Q: The target is an NAD-binding protein from an Actinomycetes bacterium, with this sequence: MVHMGDLGSGLIAKLARNVVQYGSWLAAFEGQRIAEAAGIELSKLAAVIRASDAKIGGASTLMFRPTVAPMGPDDHEGLVGAMRAAAELAQKDLATALQTAAQLGLELPGALVTQKYCDSIFGVGEVL

The starting design is a 64-residue minibinder: MTIISILWEELMKSPSNDPDELVKIARDTAKKEHKKSGGKIDLKKVGVLIAPLVHFVLFVKEHQ

Here is the predicted structure of the unmutated complex.
């Protein structure tokens, strides 16, 4: 086995990128399942998502911190507050989406996991 | 305060919702902090974080 230095780091970075890419495609798939079951044209949903991505970004929007560890006393109080509010909003919105999906006969496993880990995702949870 | 905290504060103070204006504010603020720190802030590293931070700021402003 070659030294695990820069060569190993390059392979890990590619794997990390792939996890983000395929995870985001699962989210898009689940969003499309809700829309389709409700009779919404998928091309209209795609236009809404493209416009949203152009305005507030997509998967990379939360990738501005130097660590995924929870925020602490050295972090700006206002940023911590905004992240906590965003996590609470996400939990509420996902709960509504899951409830709607159930009424449409759908299970959304990606949305369930996302709801469970909202605090960690926004850096306001406990370790893991 | 960390550089991300400083950028956050300056971006939230701005009344602008124009992403190009917010990026300019973030870049100008980072340059000032780099100068103040005697070059200890890595501008190249901070520069790649500006776009996602601006997007998060716009998300926050849109929802409140």
């Amino acid at each position: 086995m070659v030294h695990m230095g820069d060569l190993g780091s390059g392979l890990i970075a590619k794997l990390a990128r792939n996890v983000v890419q395929y995870g985001s495609w699962l989210a898009a798939f689940e969003g499309q399942r809700i829309a389709e079951a409700a009779g919404i044209e998928l091309s209209k949903l795609a236009a809404v998502i493209r416009a949203s991505d152009a305005k507030i970004g997509g998967a990379s929007t939360l990738m501005f911190r130097p660590t995924v560890a929870p925020m602490g006393p050295d972090d700006h109080e206002g940023l911590v507050g905004a992240m906590r509010a965003a996590a609470e909003l996400a939990q509420k919105d996902l709960a509504t989406a899951l409830q709607t999906a159930a009424q449409l006969g759908l299970e959304l496993p990606g949305a369930l996991v996302t709801q469970k880990y909202c605090d960690s995702i926004f850096g306001v949870g406990e370790v893991l | 305060m960390t550089i991300i905290s400083i950028l956050w504060e300056e971006l939230m103070k701005s009344p602008s919702n124009d992403p190009d204006e917010l990026v300019k504010i973030a870049r100008d603020t980072a340059k000032k902090e780099h100068k103040k720190s005697g070059g200890k802030i890595d501008l190249k590293k901070v520069g790649v974080l500006i776009a996602p931070l601006v997007h998060f700021v716009l998300f926050v402003k849109e929802h409140q």

A: Every structure and effect described here is computed, and none is measured.

Q: I need a binder at least as good as the parent, meaning the best design so far. Does Thr2→Asn clear that bar?

A: Yes, it is predicted to surpass it. In the binder's opening loop, Thr2 only grazes target Asp74. Asn2 hydrogen-bonds to Asp74, including backbone to backbone, and to Asp75. Its amide probably helps fasten the binder to this acidic target loop. Asn2 is carried forward.

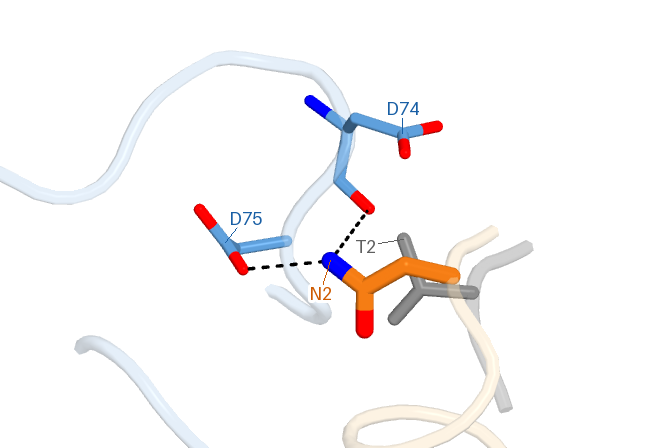
Thr2→Asn beside target Asp74 and Asp75, with the old side chain gray, the new one orange and target residues blue. These views use one predicted model apiece and draw its polar contacts as dashes; the description keeps to bonds found in a majority of the models.

Q: Does Ser5→Glu + Leu53→Phe disrupt association with the target?

A: Yes, severely, in the prediction. Glu5, in helix 1, keeps serine's hydrogen bond to the backbone of target His76 but brings negative charge near Asp75. Phe53, in helix 3, meets target Phe64 as leucine does. Binder Glu9 and His55 gain hydrogen bonds, while Asn2 loses its bonds to the acidic loop. Repulsion is plausible, though neither replacement is isolated.

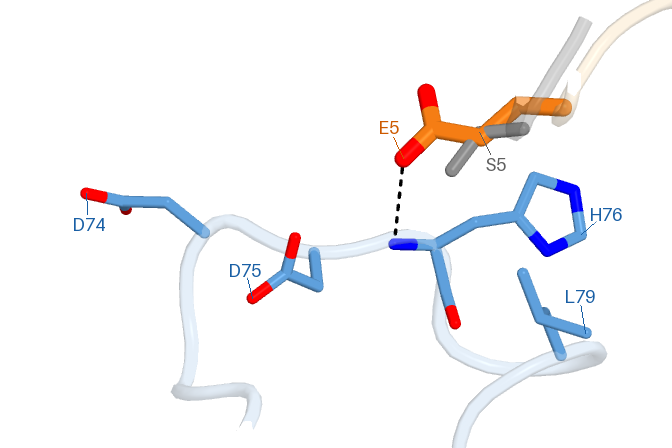
Ser5→Glu with target Asp74, Asp75, His76 and Leu79.

Q: After Pro52→Val + Leu58→Trp, does the binder bind more or less avidly?

A: Far less avidly, the model suggests. In the parent's helix 3, Pro52 nestles against target Thr61, Met63 and Phe64, while Leu58 skims Lys55 and Ile56. The variant has no reliable placement, so its contacts are unknown. Losing the compact proline ring or adding a bulky indole could be responsible.

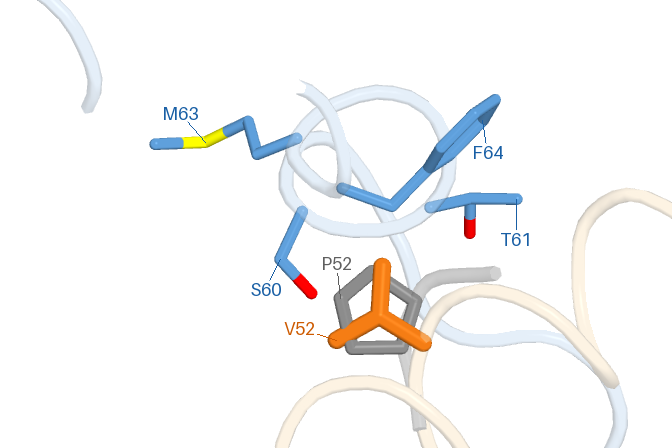
Pro52→Val with target Ser60, Thr61, Met63 and Phe64.

Q: Is Leu58→Phe + Val60→Leu + Glu62→His affinity-enhancing, affinity-reducing or affinity-neutral?

A: Affinity-reducing, by prediction. All lie in helix 3, and the original residues touch the target only lightly. Phe58 now rests on target Lys55 and Leu60 on Ala82, but His62 finds no lasting partner, and binder Phe56 loses contact with Ala82. Larger side chains at the edge may disturb the central fit.

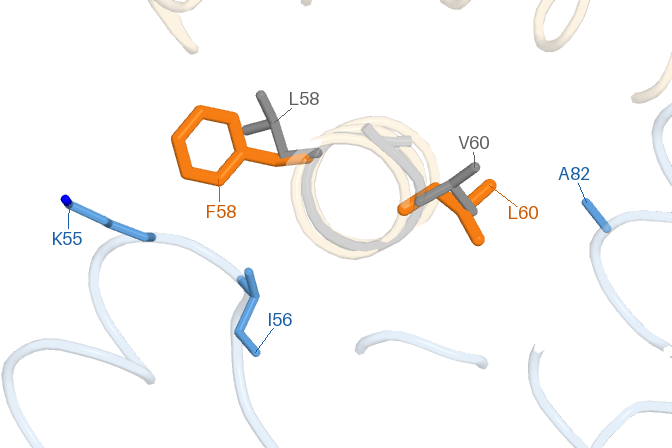
Leu58→Phe and Val60→Leu with target Lys55, Ile56 and Ala82.

Q: How does His55→Tyr + Val60→Phe compare with the parent?

A: It is expected to underperform. Tyr55, in helix 3, keeps histidine's contacts with target Ile56, Gly57 and Thr61 and adds Lys55. Phe60 presses on target Ala82, which valine only brushes. The added contacts do not explain the decline, although both trials that enlarge binder position 60 fare worse.

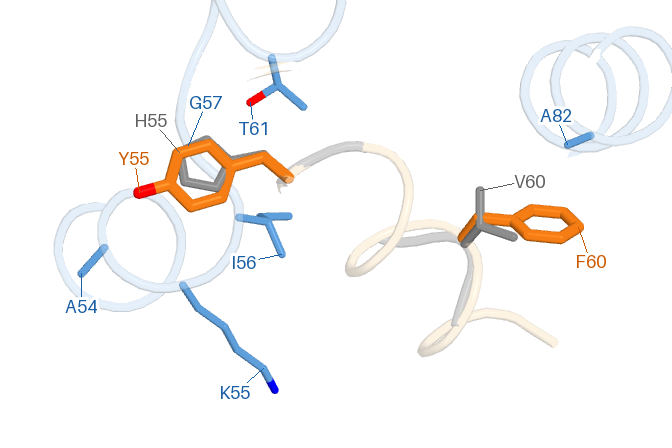
His55→Tyr and Val60→Phe with target Lys55, Ile56, Gly57, Thr61 and Ala82.

Q: What does Ser5→Leu do to the strength of the complex?

A: It greatly weakens the modelled complex. Ser5 lies against target His76 and hydrogen-bonds to its backbone. Leucine is larger and lacks the hydroxyl, and the model cannot place this variant with confidence. Taken with the glutamate trial, this suggests the position needs a small, uncharged polar residue.

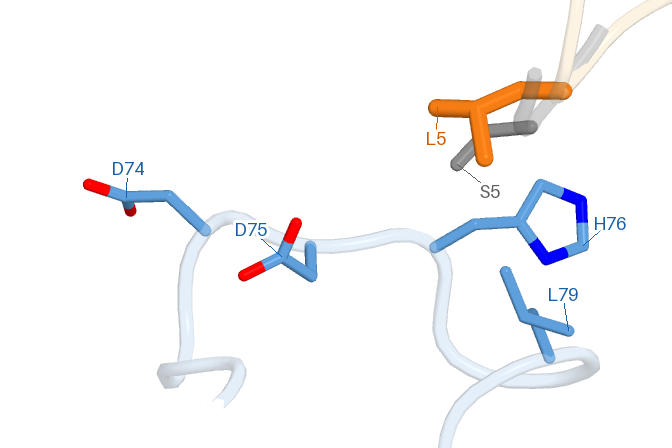
Ser5→Leu with target Asp74, Asp75, His76 and Leu79.

Q: Is Trp8→Gln + Phe56→Met + Leu58→Tyr at least as good as the parent?

A: No, it is predicted to fall far short. Trp8, in helix 1, covers target His76, Gly78, Leu79 and Ala82. Phe56, in helix 3, meets target Leu62, Phe64, Ala82 and Met83, while Leu58 is peripheral. No trustworthy arrangement emerges for the variant. Removing both aromatics from this largely nonpolar surface is a likely cause, but Tyr58 may contribute.

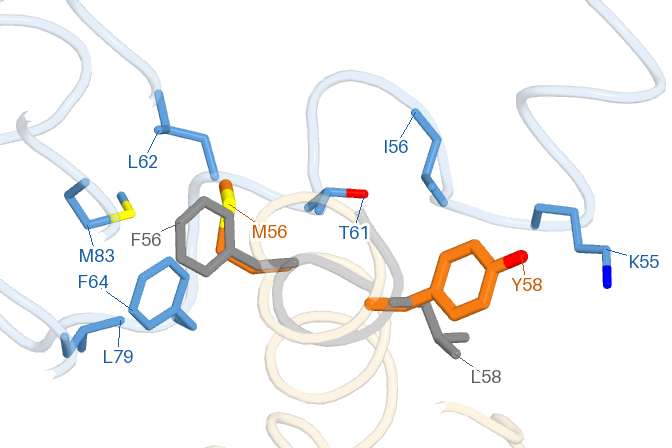
Phe56→Met and Leu58→Tyr with target Lys55, Ile56, Leu62, Phe64 and Met83.

Q: Does Trp8→Leu + Leu49→Val + His55→Leu disrupt association?

A: Yes, the computed association suffers badly. Besides Trp8, this replaces Leu49, which sits against target Phe64, and His55, which covers target Ile56, Gly57 and Thr61. Where the variant would bind is uncertain. The new residues are all hydrophobic, so greasiness alone seems insufficient without the right size and shape.

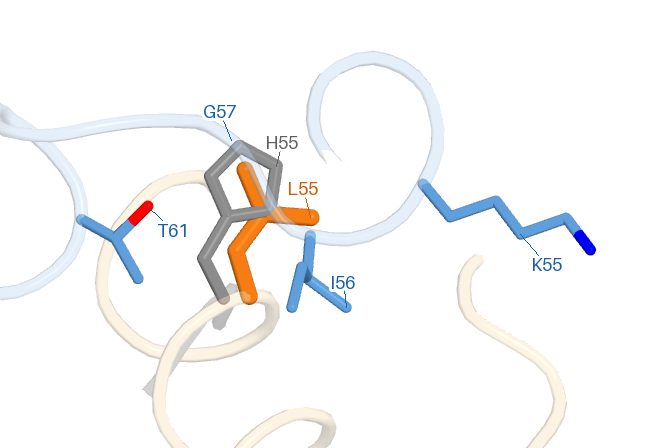
His55→Leu with target Lys55, Ile56, Gly57 and Thr61.

Q: With Leu58→Ile alone, is binding more or less avid?

A: Apparently neither, as predicted binding is about unchanged. Ile58 settles against target Ile56, which leucine only skims, while binder Asn2 loses its backbone-to-backbone bond with target Asp74. This edge position seems to accept either aliphatic shape. The parent keeps leucine.

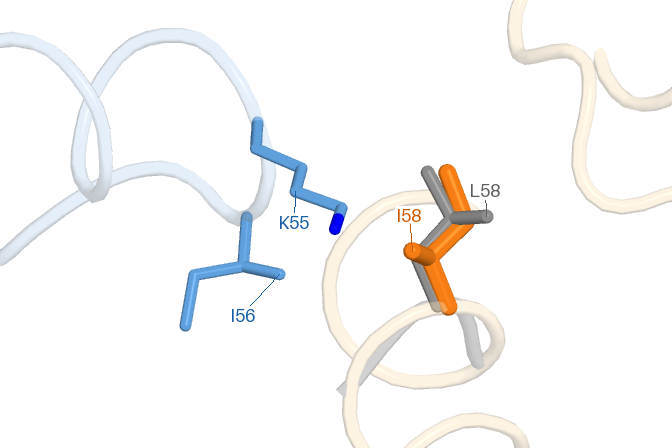
Leu58→Ile with target Lys55 and Ile56.

Q: How would you categorise the effect of Leu49→Tyr on affinity?

A: It is predicted to be affinity-enhancing. From helix 3, Leu49 reaches only target Phe64. Tyr49 keeps that contact and extends along the target loop to Arg65 and Pro66. A broad aromatic ring probably suits this stretch because it can lie against ring-shaped and long side chains alike. Tyr49 joins the parent.

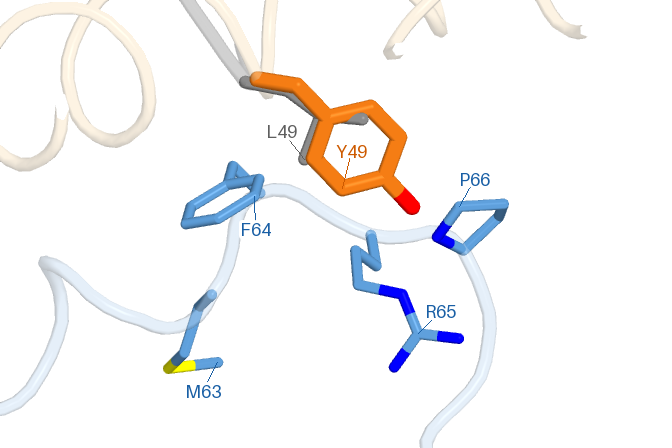
Leu49→Tyr with target Met63, Phe64, Arg65 and Pro66.

Q: How does Met1→Lys + Pro52→Glu + Phe56→Arg measure up to the parent?

A: It is expected to underperform by a wide margin. Lys1 gives up methionine's backbone hydrogen bond to target Asp74 and its close contact with His76. Glu52 loses target Met63, and Arg56 loses Leu62 and Ala82. Binder Asn2, Ile4 and His55 shed contacts too. Charges are probably costly on the nonpolar patch around target Phe64, though the replacements cannot be separated.

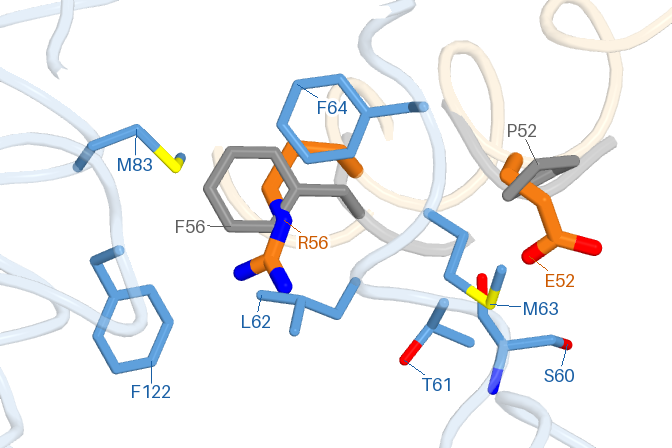
Phe56→Arg and Pro52→Glu with target Thr61, Leu62, Met63, Phe64 and Met83.

Q: What does Glu9→Val + Lys44→Glu + Leu58→Ile do to the strength of the complex?

A: It strengthens the modelled complex. Val9, in helix 1, touches target His76 as glutamate does, and position 44, in helix 3, has no stable target contact either way. Ile58 again meets target Ile56. Binder Glu62 gains a salt bridge to target Lys55, while Trp8 loses His76. Removing negative charge near the acidic loop may help. Ile58 alone is neutral in an earlier parent, but no single replacement can be credited here. All are carried forward.

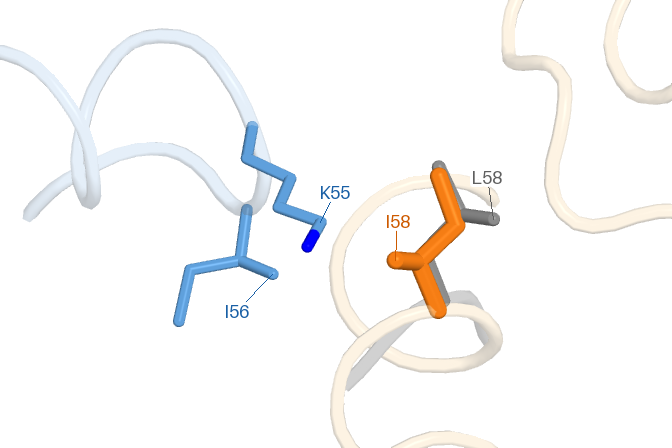
Leu58→Ile with target Lys55 and Ile56.

Q: Does Ala51→Val + Glu62→Gln at least match the parent?

A: Yes, and it is predicted to surpass it. Position 51, in helix 3, makes no sustained target contact before or after. Gln62 gives up the salt bridge to target Lys55 and only brushes Lys55 and Ile56. The contacts do not explain the gain, but that salt bridge appears dispensable. Both replacements enter the parent.

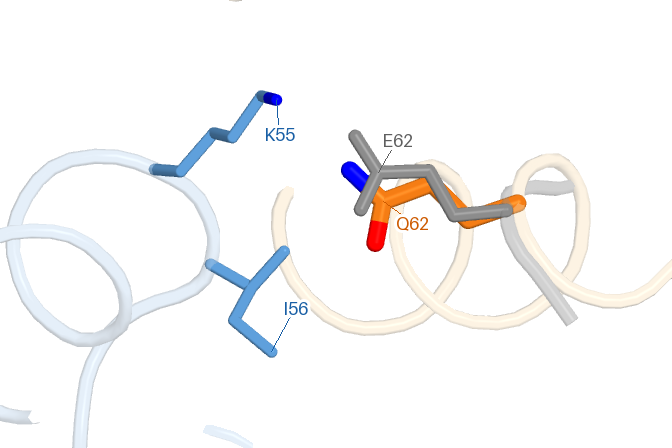
Glu62→Gln with target Lys55 and Ile56.

Q: Does Trp8→Tyr disrupt association?

A: Yes, the predicted association is weaker. Trp8 spans target Gly78, Leu79 and Ala82, whereas Tyr8 no longer reaches Ala82. Glycine and alanine leave a flat patch on this target helix, which tryptophan's wider double ring probably covers better.

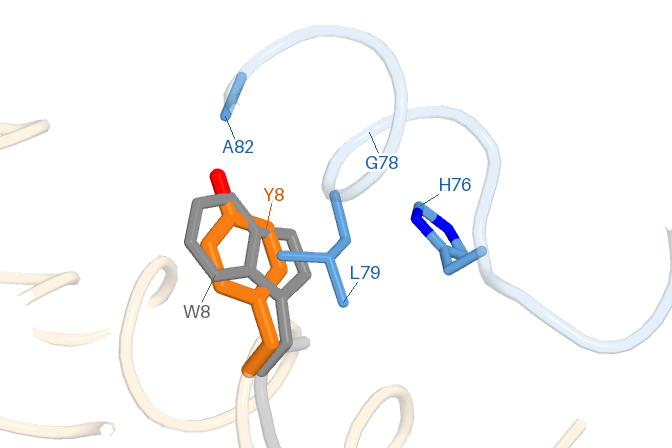
Trp8→Tyr with target His76, Gly78, Leu79 and Ala82.

Q: After Phe56→Ser, does the binder hold the target more or less avidly?

A: Much less avidly, by prediction. Phe56 fits among target Leu62, Phe64 and Met83. Ser56 retains only Phe64 and adds a hydrogen bond to the backbone of Thr61. That bond seems a poor exchange for a ring filling a hydrophobic site.

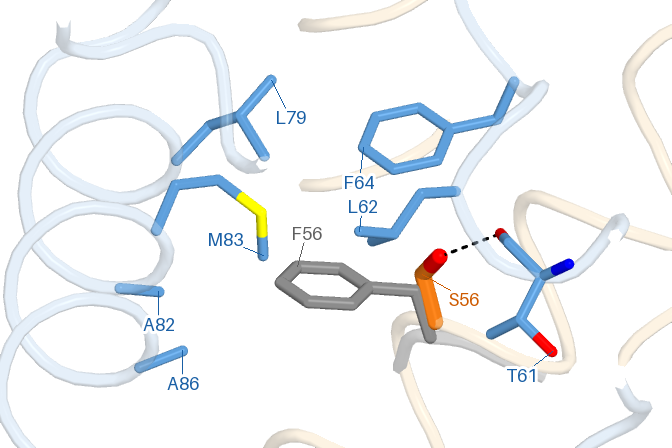
Phe56→Ser with target Thr61, Leu62, Phe64 and Met83.

Q: Does Tyr49→Arg + Phe59→Val enhance affinity, reduce it or leave it alone?

A: It sharply reduces the computed affinity. Arg49 abandons target Phe64, Arg65 and Pro66 and hydrogen-bonds to the backbone of Ser60. In helix 3, Phe59 rests on target Ile56, but Val59 only grazes Leu89. Binder Ile58 also loses Ile56, and Asn2 loses its backbone-to-backbone bond. The binder seems to shift without these aromatic supports, though their shares are unknown.

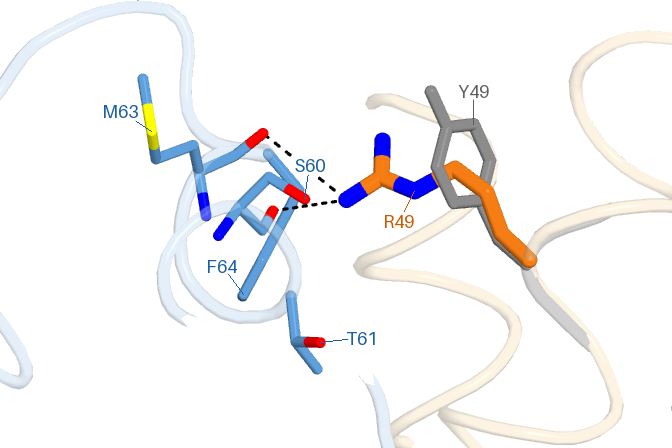
Tyr49→Arg with target Ser60, Thr61, Met63 and Phe64, the old binder laid onto the new pose.

Q: How do you rate Pro52→Ala + Leu53→Arg against the parent?

A: It is expected to do far worse. Ala52 loses target Met63. Arg53 stays against target Phe64 and bonds to its backbone. Binder Tyr49 trades target Pro66 for Met63, and Asn2 again loses its backbone-to-backbone bond. Every variant lacking Pro52 fares badly, hinting that its shape matters, but each carries other replacements.

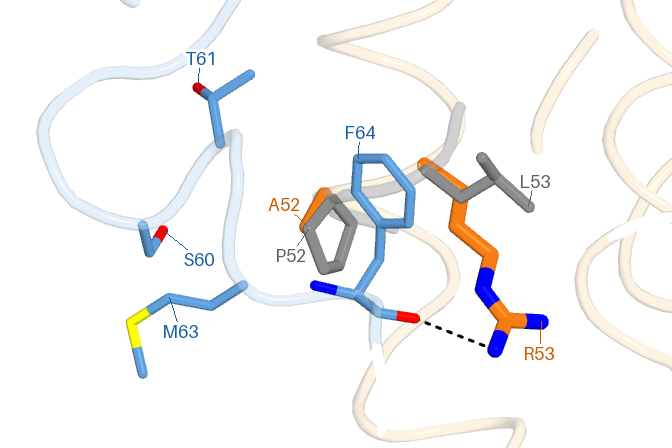
Pro52→Ala and Leu53→Arg with target Ser60, Thr61, Met63 and Phe64.

Q: What happens to the strength of the complex with Met1→Leu + Tyr49→His + Phe56→Tyr?

A: It drops steeply in the model. Leu1 keeps target His76 but loses the bond to Asp74. His49 gives up target Arg65 and Pro66 while bonding to the backbones of Met63 and Phe64. Tyr56 keeps phenylalanine's contacts and bonds to the backbone of target Ala82. The new hydrogen bonds may not repay the lost coverage and the cost of taking polar groups out of water.

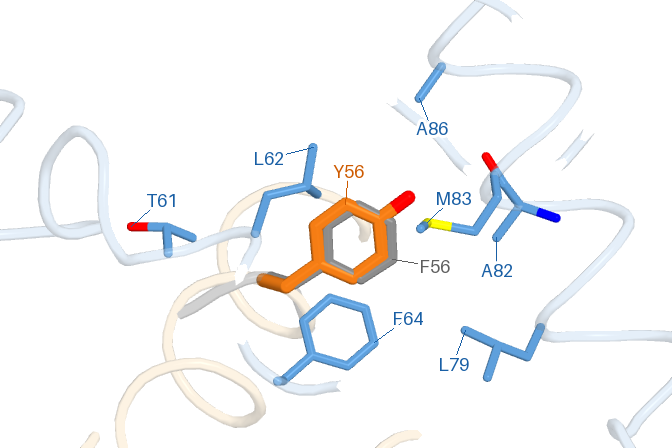
Phe56→Tyr with target Leu62, Phe64, Ala82 and Met83.

Q: Is the Ile4→Leu variant at least as good as the parent?

A: No, the prediction puts it far below. Ile4, in helix 1, sits firmly against target Phe64. Leu4 makes only glancing contact with Phe64, Arg65 and Pro66, and binder Asn2 loses a hydrogen bond to the backbone of target Asp74. The two side chains are isomers, so the branching of isoleucine probably gives the better fit.

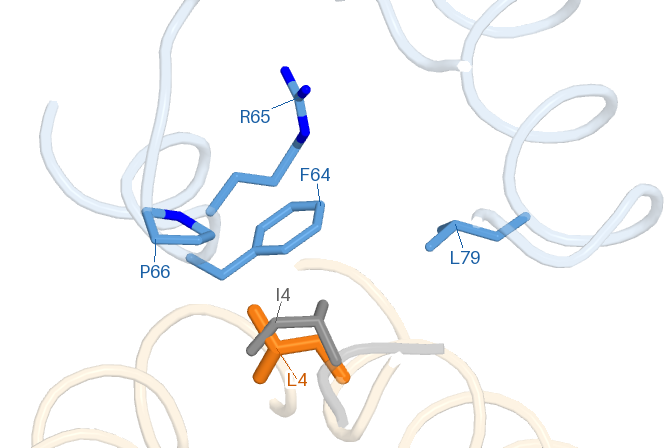
Ile4→Leu with target Phe64, Arg65, Pro66 and Leu79.

Q: Which design is best overall?

A: The one carrying Thr2→Asn + Glu9→Val + Lys44→Glu + Leu49→Tyr + Ala51→Val + Leu58→Ile + Glu62→Gln. It is predicted to bind far better than the starting design, with a confidently modelled interface.

Its sequence is: MNIISILWVELMKSPSNDPDELVKIARDTAKKEHKKSGGKIDLEKVGVYIVPLVHFVIFVKQHQ

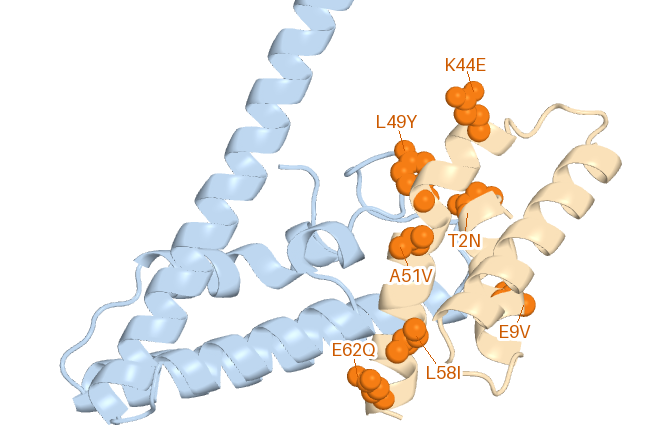
The whole final complex, with the target pale blue, the binder pale orange and side chains that differ from the start as orange spheres.

Q: What does this target want from a binder?

A: The predictions favor a closely fitted nonpolar surface around target Phe64, made by binder Ile4, Tyr49, Pro52, Leu53 and Phe56. Single replacements support isoleucine's branching at 4, an aromatic ring reaching target Pro66 at 49, and a large hydrophobic ring at 56. They also support tryptophan at 8, across target Gly78, Leu79 and Ala82. The case for Pro52 and Leu53 rests on combined replacements, as does that for His55 and Phe59 beside target Ile56.

At the target loop from Asp74 to His76, the predictions favor uncharged hydrogen-bonding partners: asparagine at binder position 2 and a small serine at 5. Position 58 accepts leucine or isoleucine, and 62 needs no salt bridge.

They disfavor shrinking the binder's aromatic anchors or enlarging position 5. Less certainly, they argue against charge in the nonpolar center, acidic residues near target Asp75, and extra bulk at binder positions 58 and 60. A new hydrogen bond is not expected to make up for lost hydrophobic fit.